# Designing an antibody Fv against a Bacillota helix-turn-helix conjugative transposon-like domain-containing protein

Target sequence: MNEIIDLIHLAQRGDKQAEAELVKRYEPLINKYSRQNGILNEDCKQQLTIEFILAIRRFDLDRYVKAK

Starting Fv, numbered sequentially along each chain: VH: QVQLQESGPGLVKPSETLSLTCTVSGGSSSRSRYNSGWIRQPPGKGLEWIGSIHSLGITNYNPSLKSRVTISVDTSKNQFSLKMNSMTAADTAVYYCARGDGSLLQLLGIDPRNYFQYWGQGTLVTVSS VL: QSALTQPPSVSGAPGQRVAISCTGSSADVGYSNIVHWYQQLPRTAPKLLIYGNDDRASGVPDRFSGSQSGTSASLVITGLQPEDEADYFCQSSDSDTGALVFGTGTKVTVL

Co-folded model of the target and the binder:
């Protein structure tokens, strides 16, 4: 099941619960790359979270489906 | 327009660490959404992806090499680098740096359109006692 | 590690059509169905040729085309030219991890 793709589809259509679920699922990765000197940097975390959401919104779902 | 150039030593002793740098020139630094990578090719053989780094510092590595590879980025110098520990004769290869215009979703495997549009000339690294 | 299998070599006379296959070793190797292609002329770096299965990179002649069906992708060169003599590599990614994998490579010889 490609559950991540289904969530991206919903998020692109404005489903805020789907967007929040995607962020929650990738939060461990976002936290990993937001640490400075072993301590979580909240500004960095916010920046990475925004870039993740923007990447979701820009994902070309039509090209992904067509290529399958 | 975008040009990549590898730099570093051409000869490395067995068990030592390879350190290579890729300097990127041309293109717009205002785009912060690109994926940069290292690929190697043993003489007369095929291509092997070593790893990639997104412009925001997130990395992905070839699982077979991950334990001895570190890739990093220095945006102030328009550079990214490769360190590979514990070199052996099997690591003798031409090492390429490369870059694609991409997003976090490509690096994470969600978006499979992860490819390299720009390549350096390659640098031969020989591992010899 | 996952492998994308290509024939080691193909050949054709000038003007002919050649095709290069790129096949996953099985459906359980975890690579995506999206394949990209690179041309490597002798003693040079690879150059992007086709991306996203069938989109030509800038400056690539339309005699190069790509397609995908099932677990296999194909690069087709029509109107084969002497300058097309090169190594060709497919590339995909692992759908779970995003790790990139290159095909085994195909040498195209122009007779």
């Amino acid at each position: 099941m490609n559950e991540i793709i289904d969530l991206i589809h919903l998020a692109q259509r404005g489903d805020k619960q789907a967007e929040a679920e995607l962020v929650k699922r990738y939060e461990p990765l976002i936290n990993k790359y937001s640490r400075q000197n072993g301590i979580l940097n909240e500004d960095c975390k916010q920046q990475l979270t925004i870039e993740f959401i923007l990447a979701i919104r820009r994902f070309d779902l039509d090209r992904y489906v067509k290529a399958k | 327009q975008v040009q990549l150039q590898e730099s570093g030593p051409g000869l490395v002793k067995p068990s030592e660490t390879l350190s290579l740098t890729c300097t990127v020139s041309g293109g717009s630094s205002s785009r912060s959404r690109y994926n940069s990578g290292w690929i190697r090719q043993p003489p007369g053989k095929g291509l092997e992806w070593i790893g990639s780094i997104h412009s925001l510092g997130i990395t992905n590595y070839n699982p077979s090499l991950k334990s001895r590879v570190t890739i990093s980025v220095d945006t102030s110098k328009n550079q990214f680098s490769l360190k590979m520990n514990s070199m052996t004769a099997a690591d003798t290869a031409v090492y390429y740096c490369a870059r694609g215009d991409g997003s976090l979703l490509q690096l994470l495997g969600i978006d499979p359109r992860n490819y390299f549009q720009y390549w350096g000339q390659g640098t031969l690294v020989t591992v010899s006692s | 590690q996952s492998a994308l299998t290509q024939p080691p070599s193909v050949s054709g006379a000038p003007g002919q059509r050649v095709a290069i296959s790129c096949t996953g070793s099985s459906a359980d190797v975890g690579y995506s169905n999206i394949v990209h292609w690179y041309q490597q002329l002798p003693r040079t770096a690879p150059k992007l040729l086709i991306y996203g299965n069938d989109d030509r990179a800038s400056g690539v002649p339309d005699r190069f085309s790509g397609s995908q069906s099932g677990t296999s992708a194909s690069l087709v060169i029509t109107g084969l030219q002497p300058e097309d003599e090169a190594d060709y590599f497919c590339q995909s990614s692992d759908s779970d991890t995003g790790a990139l994998v290159f095909g085994t490579g195909t040498k195209v010889t122009v007779l």

All structures and binding effects here are model predictions, not experimental findings.

## Heavy-chain R33D and T59V

Q: How do these edits in CDR-H1 and CDR-H2 affect the starting design?

A: Computed binding goes down, and no reliable pose emerges. Heavy-chain R33 originally forms a salt bridge with target E51, which aspartate would probably repel. Valine also lacks the hydroxyl that heavy-chain T59 offers target Y33. Either edit could be responsible.

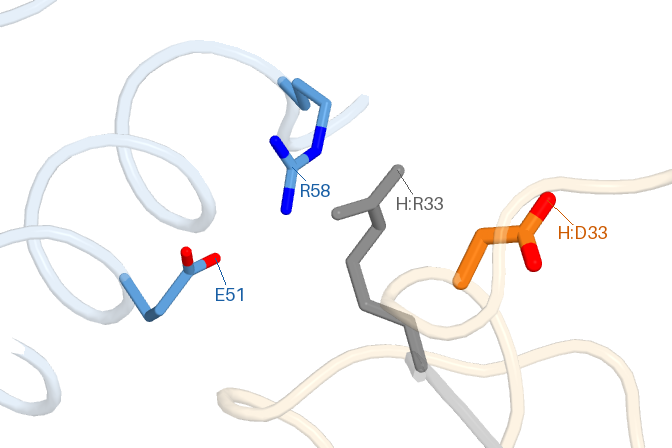
Heavy-chain R33D near target E51 and R58, with the old side chain gray, the new one orange and target residues blue. Throughout, dashed lines are the polar contacts of just the one model drawn; the text goes by what most predictions agree on, which may be fewer bonds.

## Heavy-chain T59S and I110F

Q: What happens with serine in CDR-H2 and phenylalanine in CDR-H3?

A: The pair is predicted to destabilize the complex, leaving its geometry uncertain. Serine could preserve hydrogen bonding to target Y33, while phenylalanine may be too bulky where heavy-chain I110 meets target I4 and Y26.

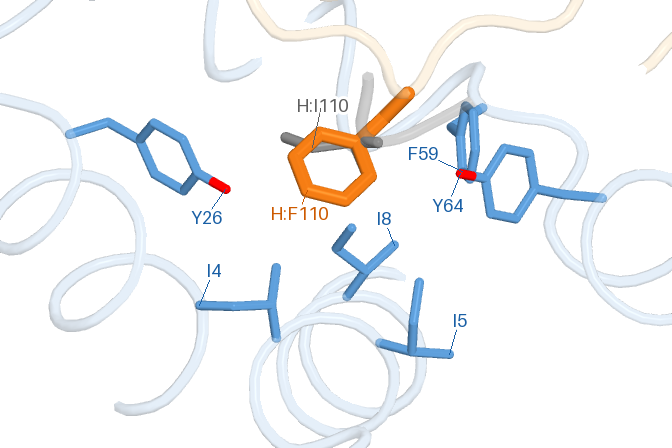
Heavy-chain I110F among target I4, I8, Y26 and F59.

## Heavy-chain S103D and P112I

Q: How does this CDR-H3 variant fare?

A: Computed binding falls, without a dependable pose. Heavy-chain S103 only grazes target A55, whereas heavy-chain P112 rests on target Y64. Adding charge or losing proline's rigidity could each disturb the loop.

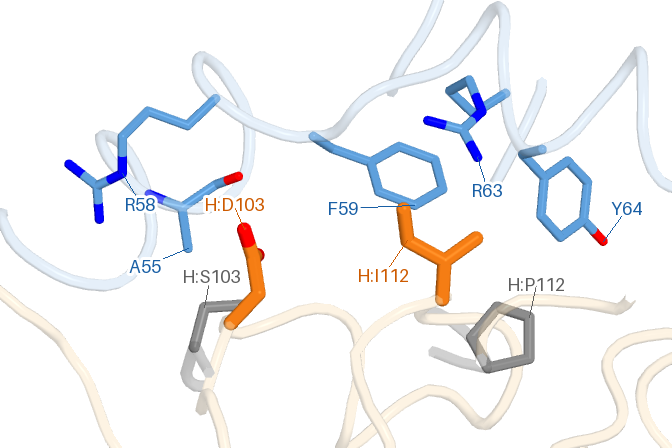
Heavy-chain S103D and P112I, overlaid on the earlier pose near target A55 and Y64.

## Heavy-chain R33I and P112L

Q: What do aliphatic residues at these CDR-H1 and CDR-H3 positions do?

A: They are predicted to destabilize the complex, and placement is uncertain. Isoleucine cannot form the salt bridge to target E51, and leucine may not reproduce proline's fit against target Y64. The starting design remains the best so far.

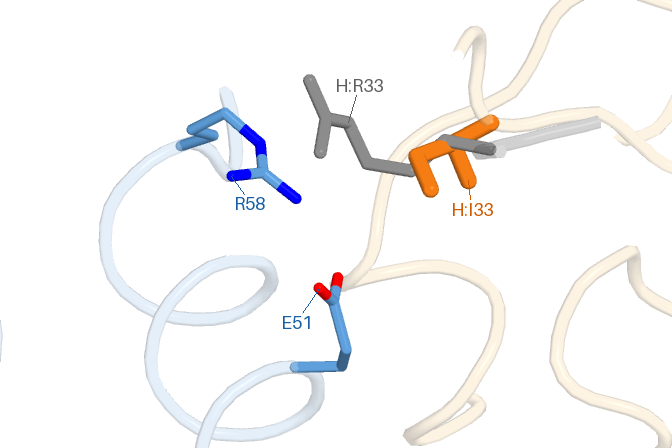
Heavy-chain R33I, overlaid on the earlier pose near target E51 and R58.

## Heavy-chain I58V and light-chain A57P

Q: What follows from valine in CDR-H2 and proline in CDR-L2?

A: Computed binding goes up, and both edits carry forward. Valine keeps isoleucine's contact with target Y33 and adds target L48. Heavy-chain L104 and L108 gain contacts with target L48 and F52, respectively, suggesting closer hydrophobic packing. Light-chain position 57 has no lasting target contact either way, but may contribute indirectly.

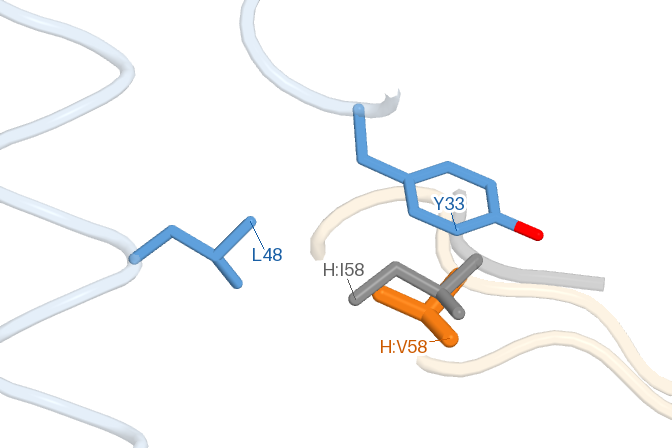
Heavy-chain I58V beside target Y33 and L48.

## Heavy-chain V58N and T59S

Q: How does this CDR-H2 pair compare with the best design so far?

A: Computed binding drops sharply, with no trustworthy pose. Polar asparagine probably suits target Y33 and L48 less well than valine does. Serine may also alter the neighboring hydrogen bond to target Y33.

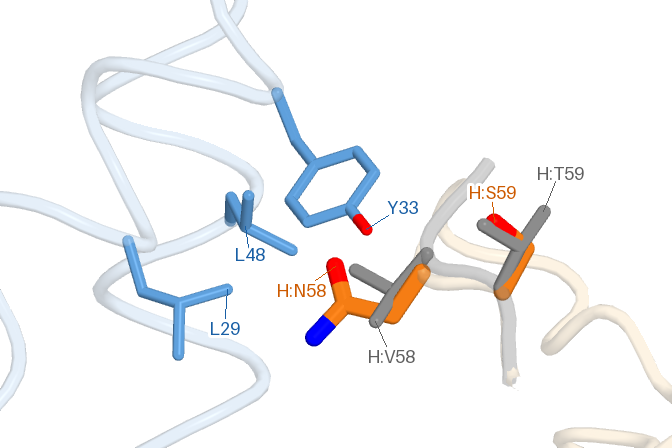
Heavy-chain V58N and T59S, overlaid on the earlier pose near target L29, Y33 and L48.

## Heavy-chain L105G and light-chain G52A

Q: What results from these CDR-H3 and CDR-L2 edits?

A: The variant is predicted to destabilize the complex greatly, and its pose is unresolved. Glycine removes a side chain that nestles among target F52, A55, I56 and F59, probably leaving a cavity. Alanine could also disturb the backbone hydrogen bond from light-chain G52 to target R63.

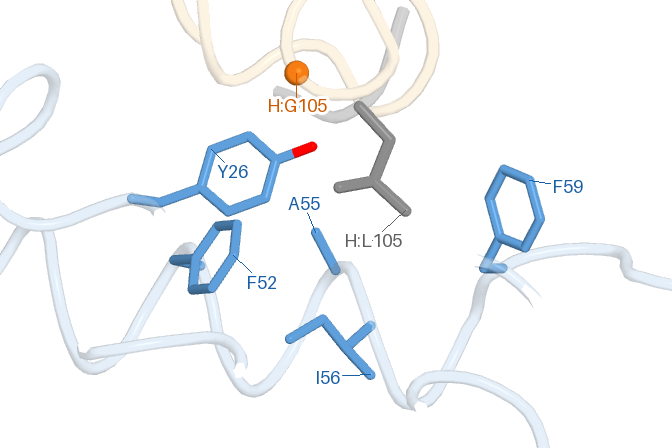
Heavy-chain L105G among target F52, A55, I56 and F59.

## Heavy-chain S32P and H54T

Q: What is the effect of proline in CDR-H1 with threonine in CDR-H2?

A: Computed binding goes down steeply, and no clear pose emerges. Heavy-chain S32 hydrogen-bonds to target E51, which heavy-chain H54 brushes. Proline has no hydrogen-bond donor and threonine is shorter than histidine, so both may leave that glutamate less well supported.

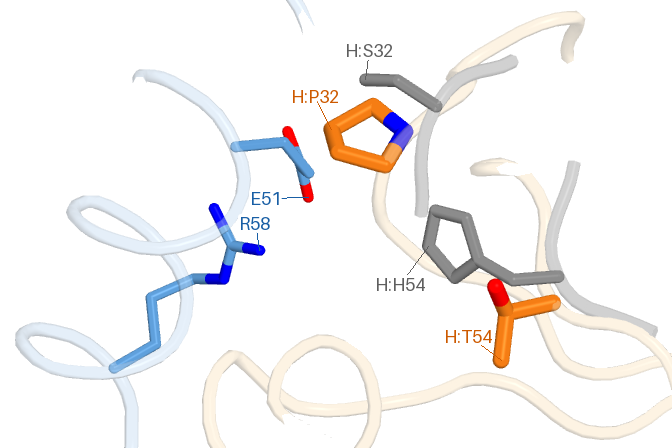
Heavy-chain S32P and H54T, overlaid on the earlier pose near target E51 and R58.

## Heavy-chain H54Y and V58W

Q: How do two larger aromatics fare in CDR-H2?

A: They are predicted to destabilize the complex. Tyrosine gains a hydrogen bond to target E51, and tryptophan reaches target L29 and I30 as well as Y33 and L48. However, heavy-chain L56 and L104 lose target Q47 and L48, respectively. The added bulk may displace useful packing nearby.

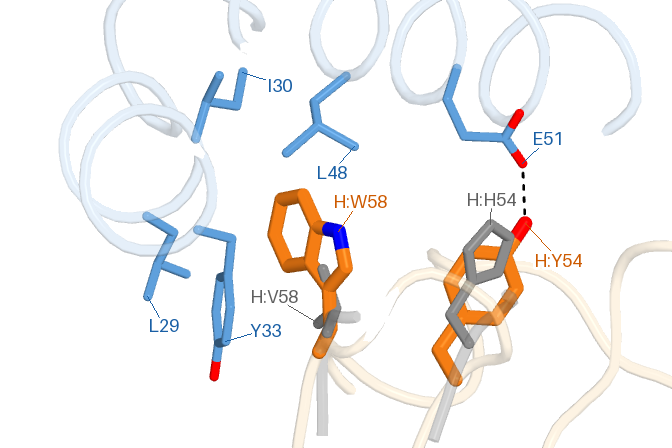
Heavy-chain H54Y and V58W beside target L29, I30, Y33, L48 and E51.

## Heavy-chain V58L and R113N

Q: What about leucine in CDR-H2 with asparagine in CDR-H3?

A: Computed binding declines. Leucine keeps target Y33 but trades L48 for L29, while heavy-chain position 113 only skims target R63 before and after. These small contact changes do not clearly explain the loss.

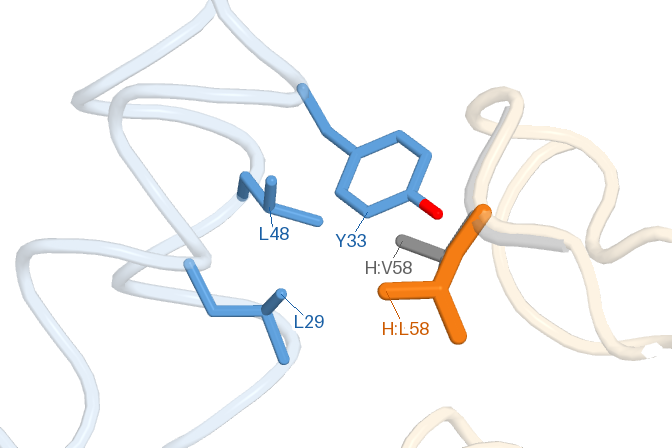
Heavy-chain V58L near target L29, Y33 and L48.

## Heavy-chain I110Y and D111E

Q: What happens when these CDR-H3 neighbors grow?

A: Strong destabilization of the complex is predicted, with no reliable pose. Heavy-chain I110 lies against target I4 and Y26, and heavy-chain D111 against target F59. The larger replacements may not fit these surfaces.

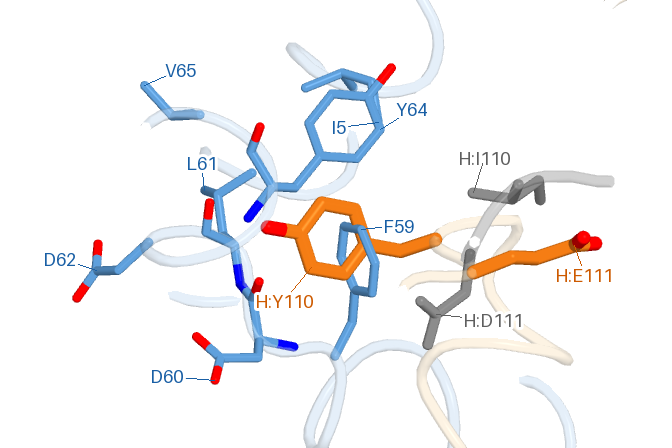
Heavy-chain I110Y and D111E, overlaid on the earlier pose near target I5, F59 and Y64.

## Heavy-chain Q117D and light-chain V29D

Q: How do aspartates in CDR-H3 and CDR-L1 change the prediction?

A: Computed binding rises, and both edits are kept. Neither position steadily touches the target, before or after, but the pose shifts. Heavy-chain R33 moves away from the like-charged target R58 and regains its salt bridge with target E51, while heavy-chain I110 picks up target F59. The benefit therefore appears indirect.

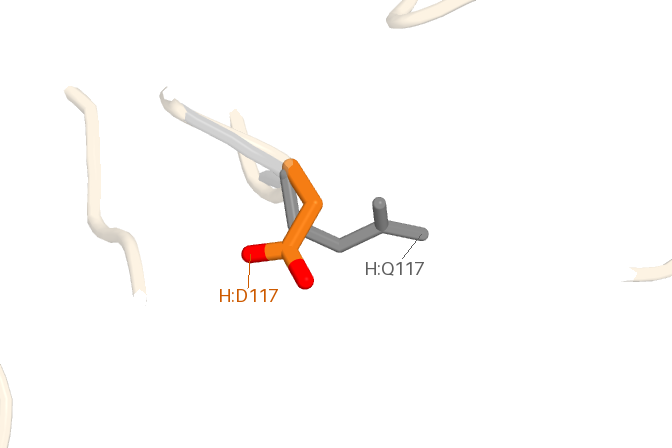
Heavy-chain Q117D, with the old binder overlaid on the new pose and no target residue close enough to draw.

## Heavy-chain S32R and light-chain D96N

Q: What comes of these CDR-H1 and CDR-L3 edits?

A: The pair is predicted to stabilize the complex and joins the best design so far. Serine has no steady contact in the shifted pose, whereas arginine lightly touches target Q47 and E51. Light-chain position 96 still makes no lasting contact. Both edits make the binder more positive, which may suit target E51, though the contacts explain little.

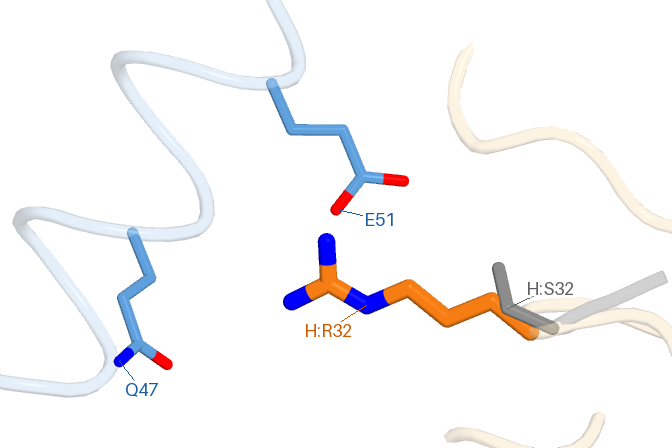
Heavy-chain S32R near target Q47 and E51.

## Heavy-chain I110V

Q: What does removing one carbon from this CDR-H3 side chain do?

A: Computed binding plunges, and the pose becomes uncertain. Isoleucine now sits against target Y26 and F59, and valine probably cannot fill the same space. As the only edit, it shows how sensitive this position is.

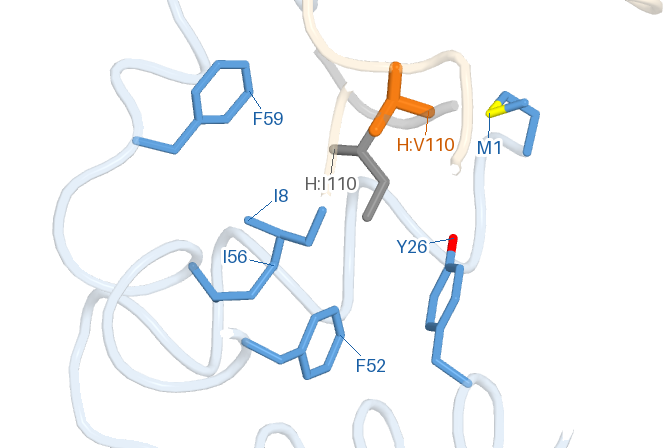
Heavy-chain I110V, overlaid on the earlier pose among target I8, Y26, F52 and F59.

## Heavy-chain V58S and R113P

Q: How does serine in CDR-H2 combine with proline in CDR-H3?

A: The variant is predicted to destabilize the complex severely and has no dependable pose. Serine gives up valine's nonpolar surface against target Y33. Proline removes the arginine lying along target Y64 and may bend the loop.

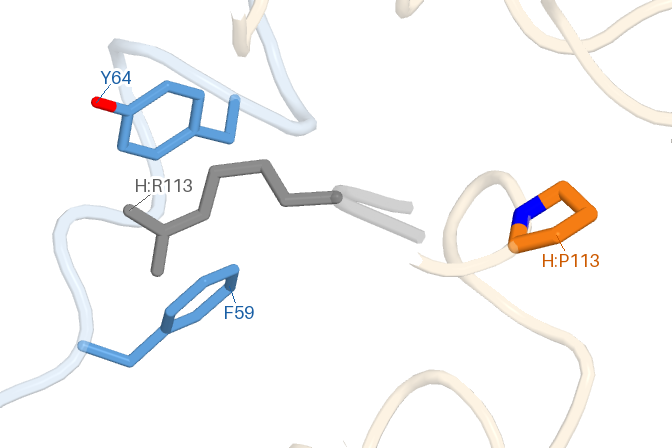
Heavy-chain R113P, overlaid on the earlier pose near target F59 and Y64.

## Heavy-chain N114R

Q: What does arginine do at this CDR-H3 position?

A: Computed binding goes up, and the edit is retained. Neither asparagine nor arginine makes a persistent target contact, so contacts do not explain the gain. Loop shape or longer-range electrostatics might.

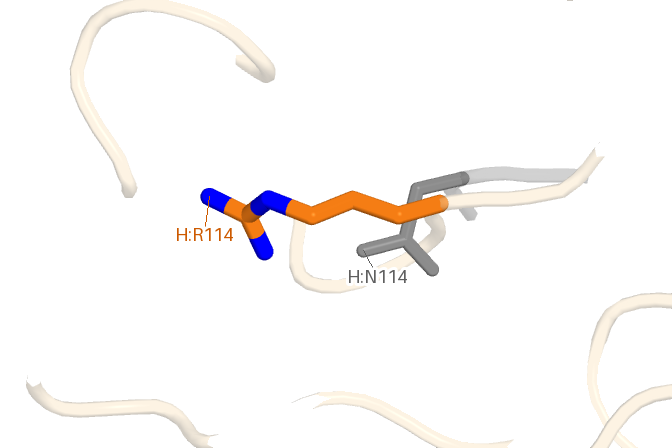
Heavy-chain N114R, with no target residue close enough to draw.

## Heavy-chain I110M

Q: How does methionine compare with isoleucine in CDR-H3?

A: It is predicted to destabilize the complex substantially. Methionine keeps target I8, Y26 and F52 but exchanges F59 for I56. The pose shifts, heavy-chain L105 loses target I56, and heavy-chain R113 approaches the like-charged target R63. Isoleucine's branched shape seems to matter beyond hydrophobicity alone.

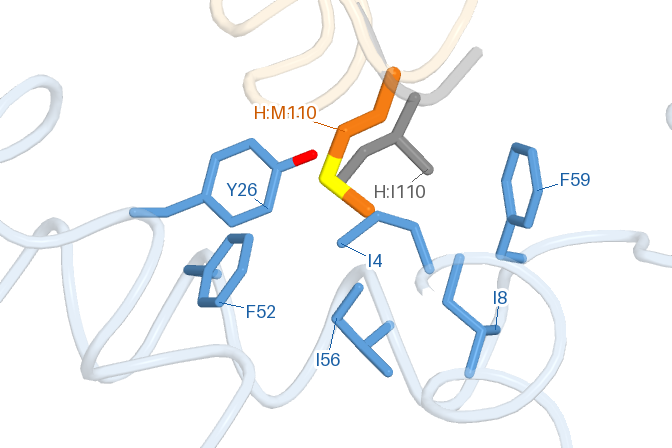
Heavy-chain I110M among target I8, Y26, F52, I56 and F59.

## The best design overall

The best design carries heavy-chain S32R, I58V, N114R and Q117D with light-chain V29D, A57P and D96N. Its computed binding is far above the starting design's, and its interface is confidently modelled.

Its sequence: VH: QVQLQESGPGLVKPSETLSLTCTVSGGSSSRRRYNSGWIRQPPGKGLEWIGSIHSLGVTNYNPSLKSRVTISVDTSKNQFSLKMNSMTAADTAVYYCARGDGSLLQLLGIDPRRYFDYWGQGTLVTVSS VL: QSALTQPPSVSGAPGQRVAISCTGSSADDGYSNIVHWYQQLPRTAPKLLIYGNDDRPSGVPDRFSGSQSGTSASLVITGLQPEDEADYFCQSSDSNTGALVFGTGTKVTVL

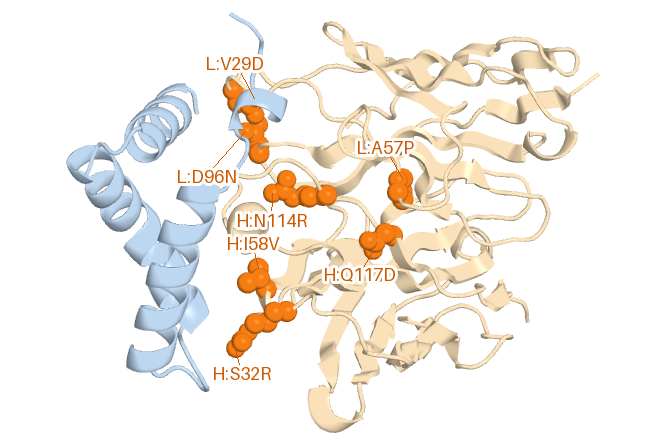
The final complex, with the target pale blue, the binder pale orange and side chains that differ from the start as orange spheres.

## What this target wants from a binder

The predictions favor an aliphatic CDR-H3 against the target's hydrophobic helices. Heavy-chain L104, L105, L107 and L108 cover target Y26, L29, Y33, L48, F52, A55, I56 and F59. Heavy-chain position 110 prefers isoleucine among target I8, Y26, F52 and F59: valine and methionine each sharply lower computed binding, and variants with aromatics there also lose. Beside target Y33, heavy-chain position 58 appears to suit a compact, branched hydrophobic residue such as valine, although it is never edited alone.

Around this core, the modelled interface pairs heavy-chain R33 with target E51, and light-chain D54 and D55 with target R63. Heavy-chain P112 and R113 and light-chain Y31 and I34 surround target Y64, while light-chain G30 and S32 hydrogen-bond to the backbone of target residues 64 to 66.

The predictions argue against breaking these charge pairs, hollowing out the leucine core, replacing heavy-chain P112, or putting polar or bulky residues at heavy-chain position 58, though this evidence comes from paired edits. They favor keeping the core intact and tuning nearby loop positions, where edits can raise computed binding without touching the target.